Shaping a nanobody against a winged helix-turn-helix regulator

A lysine on one helix marked this site, offering both a positive charge to pair with and a long hydrocarbon stem to lean against. It belonged to our target, a winged helix-turn-helix transcriptional regulator from Bacteroidales.

The target sequence was: MSSEKNSKKTVSSSKKILELIRHKPAISAAEIAMEIDMSSRGVEKQIKKLREAGIIKRVGADRGGYWEITTKIYK

The starting nanobody was: EVQLVESGGGLVQPGRSLTLSCAASGSTISGKVMGWYRQAPGKQRELVAAIIDEDLLYADSVKGRFTISRDNAKNSIYLQMNSLRPEDTALYYCARLKGGSVDDGYWGQGTQVTVSS

The predicted pose of the binder on its target:
């Protein structure tokens, strides 16, 4: 068992985005895009869908705001 | 107009399984954010599982016991519920969400799941 990495499941982009938000609630879409190798446009689209599902919401002022996770999602 | 109709609920013993179904009409569910939510007496409604594009998301409380799926040909989503526990007792709702709040969107009337000895 030497070729060891978490080679099992492809982690969904939604789960990756949620994990990044958990660690840095003020993370920007551009930062997320860099971390998960996804376009900024794609990240923004996925974030919109997470908001539609009521999983995250934007909190705070236009500058300095952050994402709040409103539902505990299985990791 | 969009209508969602849940079915498949019932009374079951702990450890058993149920499959919930949600048939949508009035609009395709393809490409939409769809989910299952539940509300137990005295508790707030909570997300159980959601489908966002190809992503399947599950509440921590169902830890690999539940599986959400979509059948576009039948314009339906399903919730396979395995290893049921008394804490899973709730009214289960199918939803198509479109706002930033769980109160926005289209909701079914719910199907009751009761897990009891």
């Amino acid at each position: 068992m030497s070729s060891e990495k978490n080679s099992k499941k492809t982690v969904s982009s939604s789960k990756k985005i949620l994990e990044l938000i958990r660690h840095k609630p003020a993370i920007s879409a551009a930062e997320i895009a860099m971390e998960i190798d996804m376009s900024s446009r794609g990240v923004e689209k996925q974030i919109k869908k997470l908001r539609e599902a009521g999983i995250i919401k934007r909190v705070g002022a236009d500058r300095g705001g952050y994402w709040e996770i409103t539902t505990k999602i299985y990791k | 107009e969009v209508q969602l109709v849940e079915s498949g609920g019932g009374l079951v013993q702990p450890g058993r399984s149920l499959t919930l179904s949600c048939a949508a009409s009035g609009s395709t569910i393809s490409g939409k954010v769809m989910g299952w939510y539940r509300q137990a007496p005295g508790k707030q409604r909570e997300l159980v599982a959601a489908i966002i594009d190809e992503d399947l998301l599950y509440a921590d409380s169902v830890k690999g016991r539940f599986t959400i799926s979509r059948d576009n040909a039948k314009n339906s989503i399903y919730l396979q519920m395995n290893s049921l526990r008394p804490e899973d007792t709730a009214l289960y709702y199918c939803a198509r969400l479109k706002g930033g709040s769980v109160d926005d969107g289209y909701w079914g009337q719910g199907t009751q799941v009761t897990v009891s000895s």

All structures and binding effects here were computed, and would need confirming by experiment.

Initially, the binder's Val33, Ile52 and Asp53 surrounded that lysine, target Lys49, while its framework reached toward the target's C-terminal tail. Each candidate mutated the current lead, beginning with this nanobody.

With Asp53→Trp in CDR2, the binder was predicted to hold the target more loosely. Aspartate had formed a salt bridge with target Lys49, which a neutral indole cannot replace. No reliable pose emerged, so that explanation remained an inference.

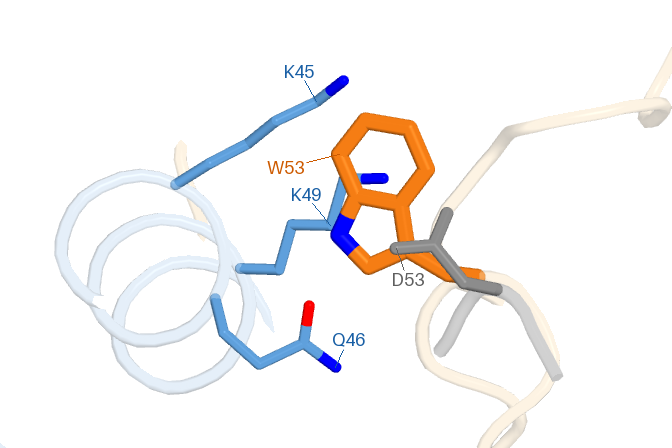
Asp53→Trp is overlaid on the earlier pose, with the old side chain gray, the new orange, and target Lys45, Gln46 and Lys49 blue. In every panel, a dashed line is a polar contact in that particular model; a bond that most other predictions lack is treated as absent in the text.

The candidate with Ile52→Tyr, Asp55→Ser and Gly99→Arg, set against the current lead, was a weaker predicted binder. Isoleucine had rested against target Lys49 and Leu50, and aspartate had hydrogen-bonded to target Ser14 and Gln46. Crowding or lost bonds were plausible, but the new arrangement was uncertain.

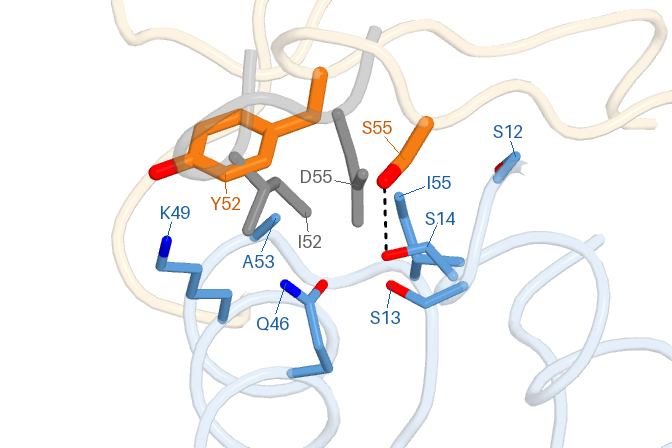
Asp55→Ser and Ile52→Tyr appear beside target Ser14, Gln46 and Lys49.

As a result of Asp53→Glu, with Lys98→Tyr and Gly99→Tyr in CDR3, predicted affinity fell. Glutamate kept the charge facing target Lys49 but lengthened its reach, while both rings replaced residues that had grazed target Glu52. Without a dependable pose, the cause stayed open.

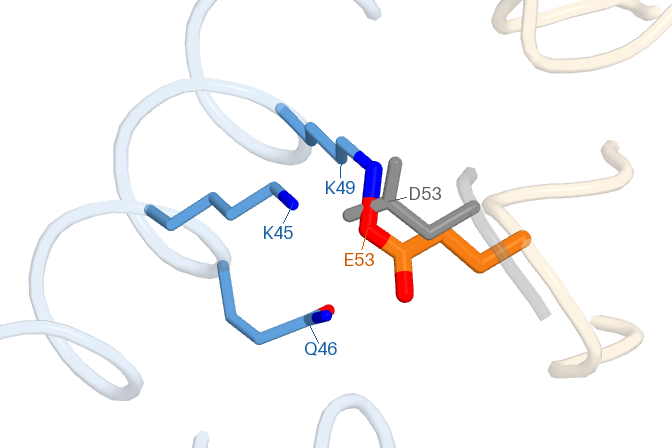
Asp53→Glu appears with target Lys45, Gln46 and Lys49.

For the candidate with Ile52→Leu, Glu54→Asp and Leu57→Phe, all in CDR2, modelled binding improved, and it became the current lead. Leucine kept target Lys49 and Leu50 and added Ile55, while position 54 had no steady partner before or after. Position 57 traded target Ser14, Lys15 and Ile73 for Leu18 and Ile55, hydrophobic neighbors that suit a ring.

The nanobody also shifted. Backbone hydrogen bonds from its Tyr58 and Asp60 to target Tyr74 and Lys72 gave way to bonds from its Arg45 and Leu47 to target Ile73 and Thr71. No single mutation could claim the gain.

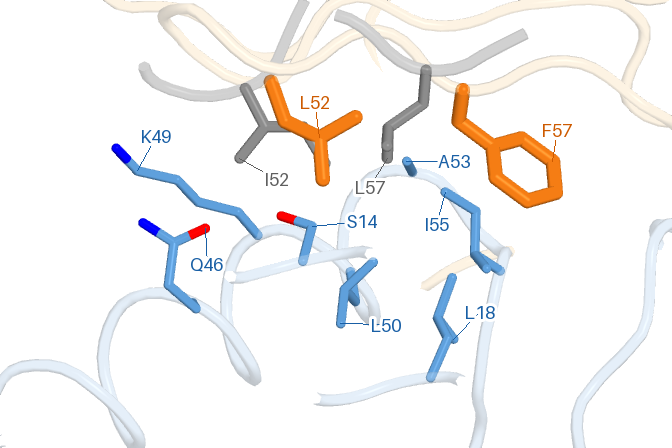
Ile52→Leu and Leu57→Phe appear among target Leu18, Lys49, Leu50 and Ile55.

Next came Lys98→Trp, Gly99→Trp and Asp103→Leu, and computed binding went down sharply. These CDR3 positions had only brushed target Arg51, Glu52 and Lys75. Such charged surroundings may have suited the hydrophobic replacements poorly, though no trustworthy pose showed it.

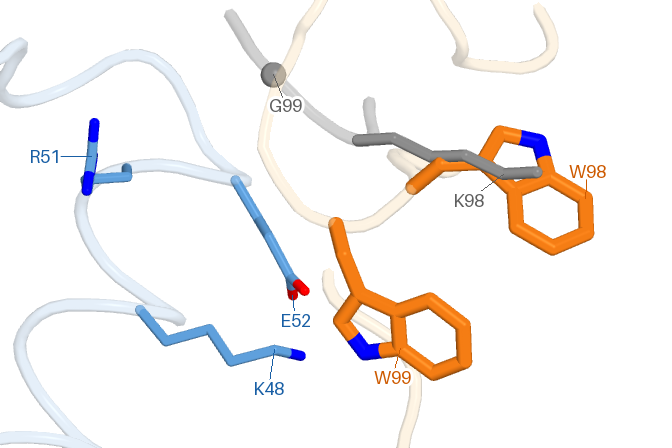
Gly99→Trp and Lys98→Trp are overlaid on the earlier pose near target Arg51 and Glu52.

With Ala50→Asp, Leu56→Lys and Lys98→Arg, the predicted grip was far looser. The original residues had lightly touched target Ala53, Lys15 and Glu52, respectively. Burying a charge beside that alanine was one possible cost, but the candidate could not be placed reliably.

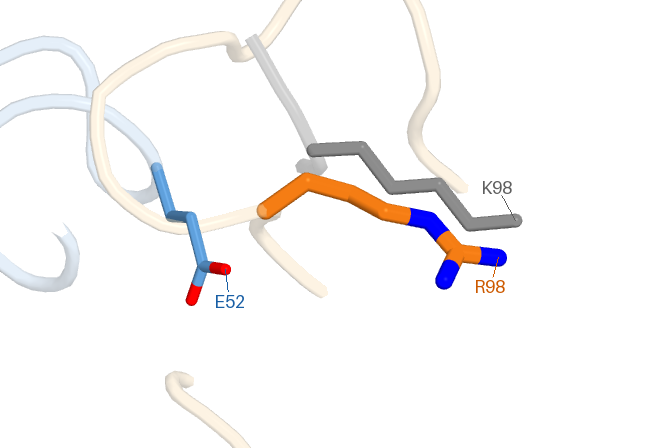
Lys98→Arg is overlaid on the earlier pose beside target Glu52.

The Leu97→Pro candidate, compared with the current lead, was a far stronger predicted binder and replaced it. Leucine had skimmed target Glu52, Ala53 and Ile73. Proline settled against that glutamate, and binder Gly99 gained a backbone hydrogen bond to it. Proline restricts backbone rotation, so it may have held CDR3 in a suitable shape.

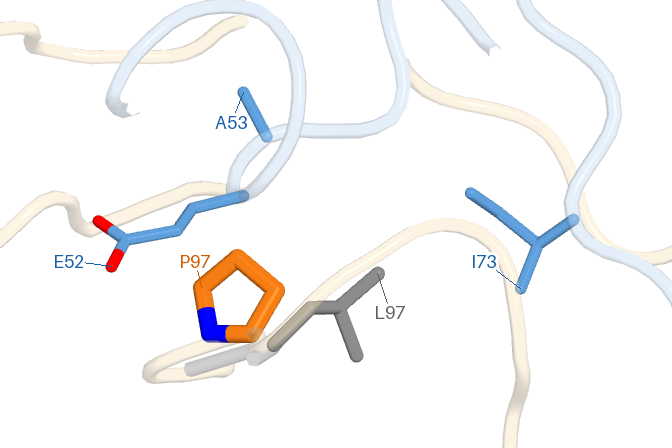
Leu97→Pro appears with target Glu52, Ala53 and Ile73.

Through Gly99→Arg, predicted affinity was neither clearly gained nor lost, and the current lead stayed. Position 99 gave up its backbone bond to target Glu52, while binder Gly100 gained backbone bonds to target Arg51 and Glu52, perhaps compensating.

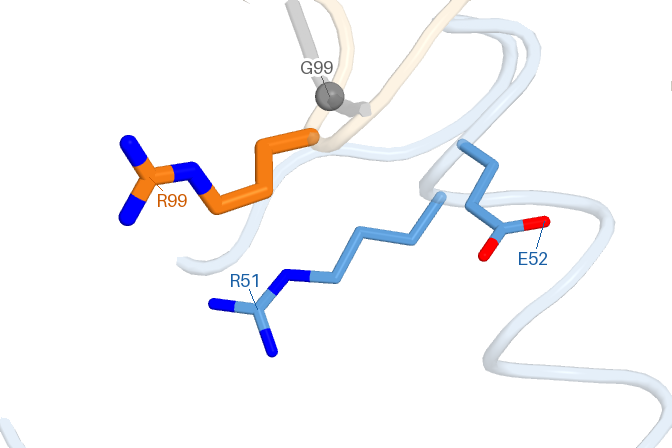
Gly99→Arg appears beside target Arg51 and Glu52.

For Leu52→Gln, expected binding deteriorated greatly. Leucine had nestled among target Lys49, Leu50 and Ile55. No convincing pose remained, but a polar amide probably paid for shedding water in this largely hydrophobic spot.

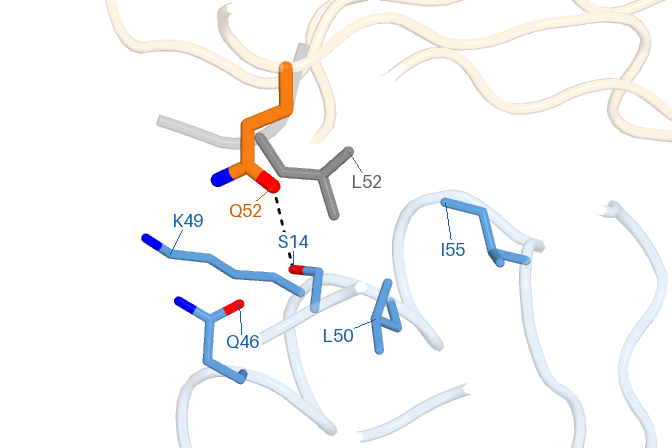
Leu52→Gln appears among target Lys49, Leu50 and Ile55.

Then came Pro97→Val, Gly100→Pro and Ser101→Asp, and predicted binding dropped steeply. Position 97 moved from target Glu52 to Ala53, position 100 lost its backbone bond to target Tyr74, and position 101 stayed peripheral. Moving the proline may have bent CDR3 unfavorably.

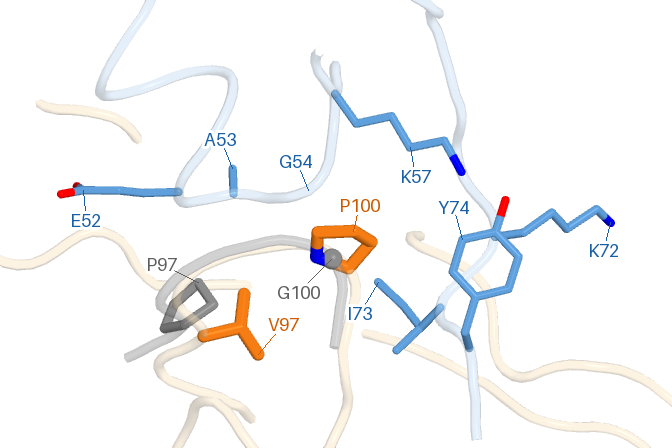
Gly100→Pro and Pro97→Val appear with target Glu52, Ala53 and Tyr74.

With Asp55→Glu, Pro97→Tyr and Val102→Ile, the nanobody was predicted to bind much more loosely. The replaced residues had supplied a hydrogen bond to target Ser14, packing against target Glu52, and contacts with target Tyr74 and Lys75. Each replacement was larger, but the pose was too uncertain to assign blame.

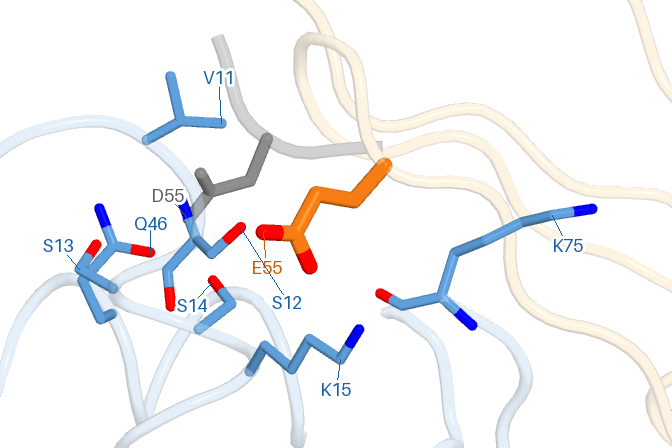
Asp55→Glu appears near target Ser12, Ser14 and Lys15.

The Val102→Tyr candidate was a weaker modelled binder than the current lead. Valine had lain against target Lys75 and bonded to target Tyr74 through the backbone, whereas tyrosine merely grazed target Ala53 and Gly54. The nanobody shifted, losing framework bonds to target Ile73 and Thr71, perhaps because the ring did not fit beside the tail.

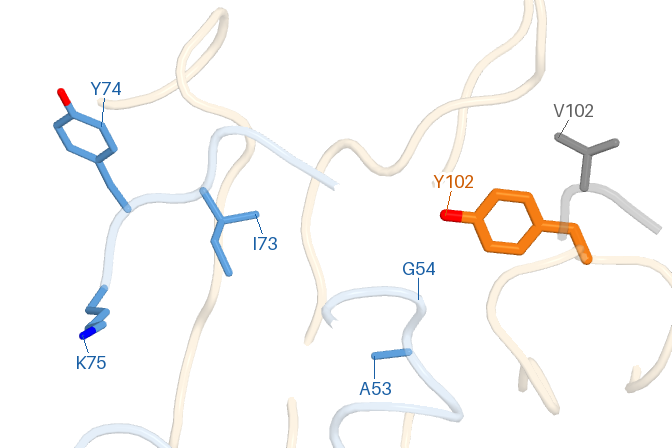
Val102→Tyr appears with target Ala53, Gly54, Tyr74 and Lys75.

As a result of Leu52→Ile, predicted affinity rose, and this return to the starting residue became the current lead. Isoleucine kept target Lys49 and Leu50 but released Ile55. Nearby, binder Asp53 gained a hydrogen bond to target Gln46, and the backbone of binder Leu56 gained one to target Lys15. The different branching apparently seated CDR2 better.

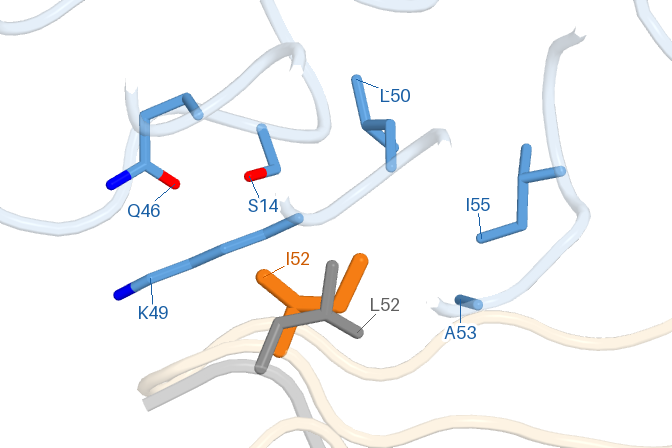
Leu52→Ile appears among target Gln46, Lys49, Leu50 and Ile55.

For Asp55→Thr, computed binding persisted about unchanged, and aspartate was retained. Threonine exchanged hydrogen bonds to the backbone of target Ser14 and Lys15 for one to target Ser12, suggesting that a small polar group could serve without a charge.

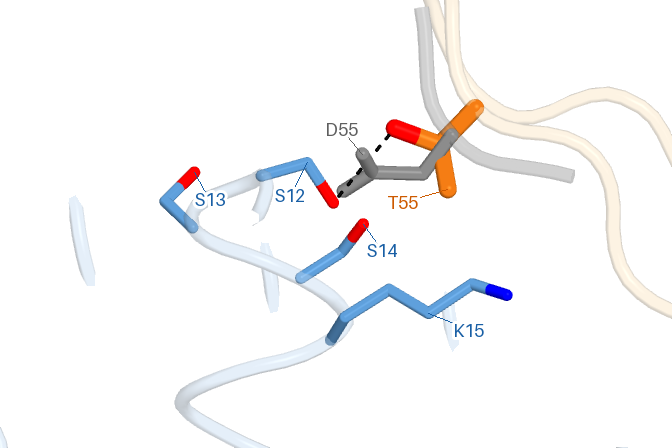
Asp55→Thr appears beside target Ser12, Ser14 and Lys15.

Turning to Lys98→Ile, predicted binding went down. Both residues scarcely reached target Glu52, so the contacts did not explain it. A longer-range attraction to that glutamate may have been lost.

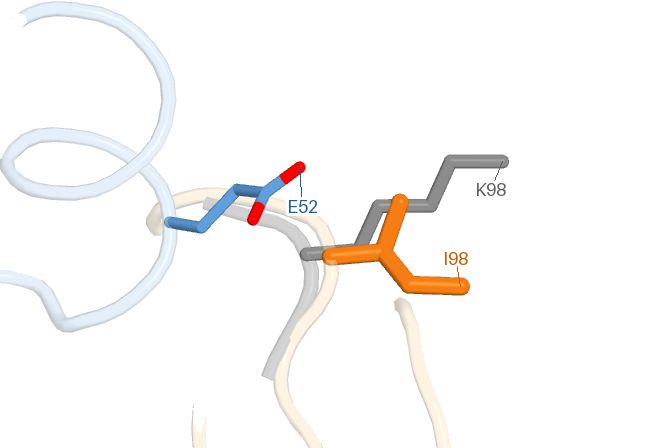
Lys98→Ile appears near target Glu52.

With Ile52→Phe, Gly100→Pro and Val102→Ile, the modelled hold was looser. Both CDR3 positions kept their backbone bonds to target Tyr74. Phenylalanine additionally reached target Ser14, while binder Asp55 lost its bond to that serine and its packing against target Lys15. The ring may have displaced CDR2, though its effect was not isolated.

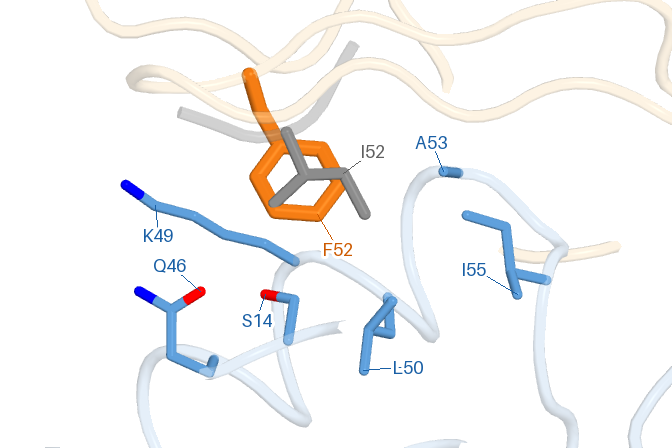
Ile52→Phe appears with target Ser14, Lys49 and Leu50.

The candidate with Asp53→Gly, Pro97→Thr and Gly99→Lys was a far weaker predicted binder than the current lead. Glycine surrendered the salt bridge to target Lys49 and the hydrogen bond to target Gln46. Threonine bonded to the backbone of target Glu52, but position 99 lost its own bond there. Lost polar contacts and floppier loops could both have contributed.

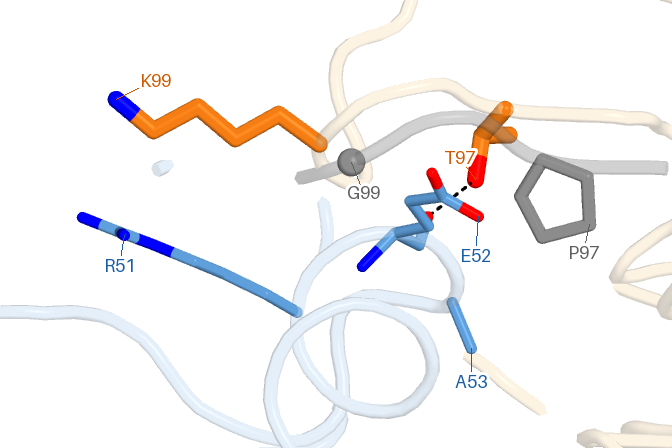
Pro97→Thr and Gly99→Lys appear beside target Arg51, Glu52 and Ala53.

As a result of Ala50→Phe in CDR2, much predicted affinity was lost. Alanine had just touched target Ala53, whereas the ring pressed against target Ala53 and Ile55. Binder Leu47 and Phe57 both lost that isoleucine, and Phe57 also lost target Leu50, suggesting that the bulk pushed useful neighbors aside.

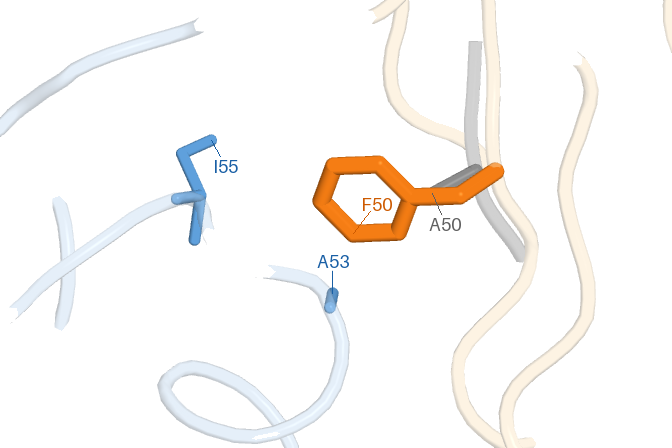
Ala50→Phe appears with target Ala53 and Ile55.

The best design overall carried Glu54→Asp, Leu57→Phe and Leu97→Pro. It had a confidently modelled interface and was predicted to bind far better than the start.

Its sequence was: EVQLVESGGGLVQPGRSLTLSCAASGSTISGKVMGWYRQAPGKQRELVAAIIDDDLFYADSVKGRFTISRDNAKNSIYLQMNSLRPEDTALYYCARPKGGSVDDGYWGQGTQVTVSS

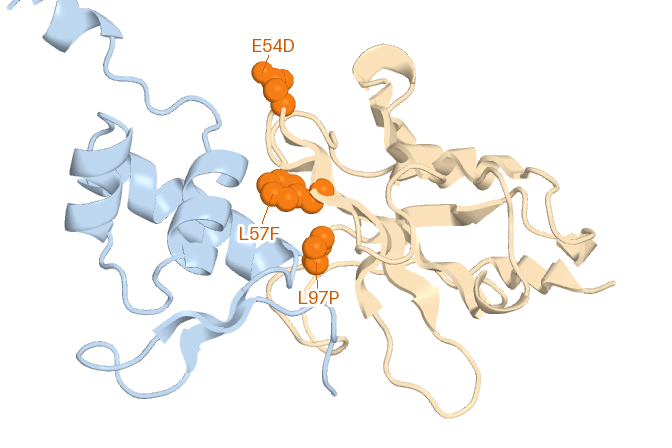
The whole final complex shows the target pale blue, the binder pale orange, and side chains differing from the start as orange spheres.

So what did this target want? In the binder's CDR2, the predictions favored a branched hydrophobe at 52, preferably isoleucine, and aspartate at 53, both meeting target Lys49. They favored a small polar residue at 55 and keeping alanine at 50. Phenylalanine at 57 covered target Leu18, Leu50 and Ile55, although it was never tested alone.

In CDR3, they favored proline at 97, lysine at 98 and valine at 102, with backbone hydrogen bonds to target Glu52 and Tyr74, while framework Arg45 and Leu47 held the target's tail. They argued against aromatic bulk at binder positions 50, 53 and 102, a polar amide at 52, and isoleucine at 98, and every combination that removed the binder's Pro97 fared far worse.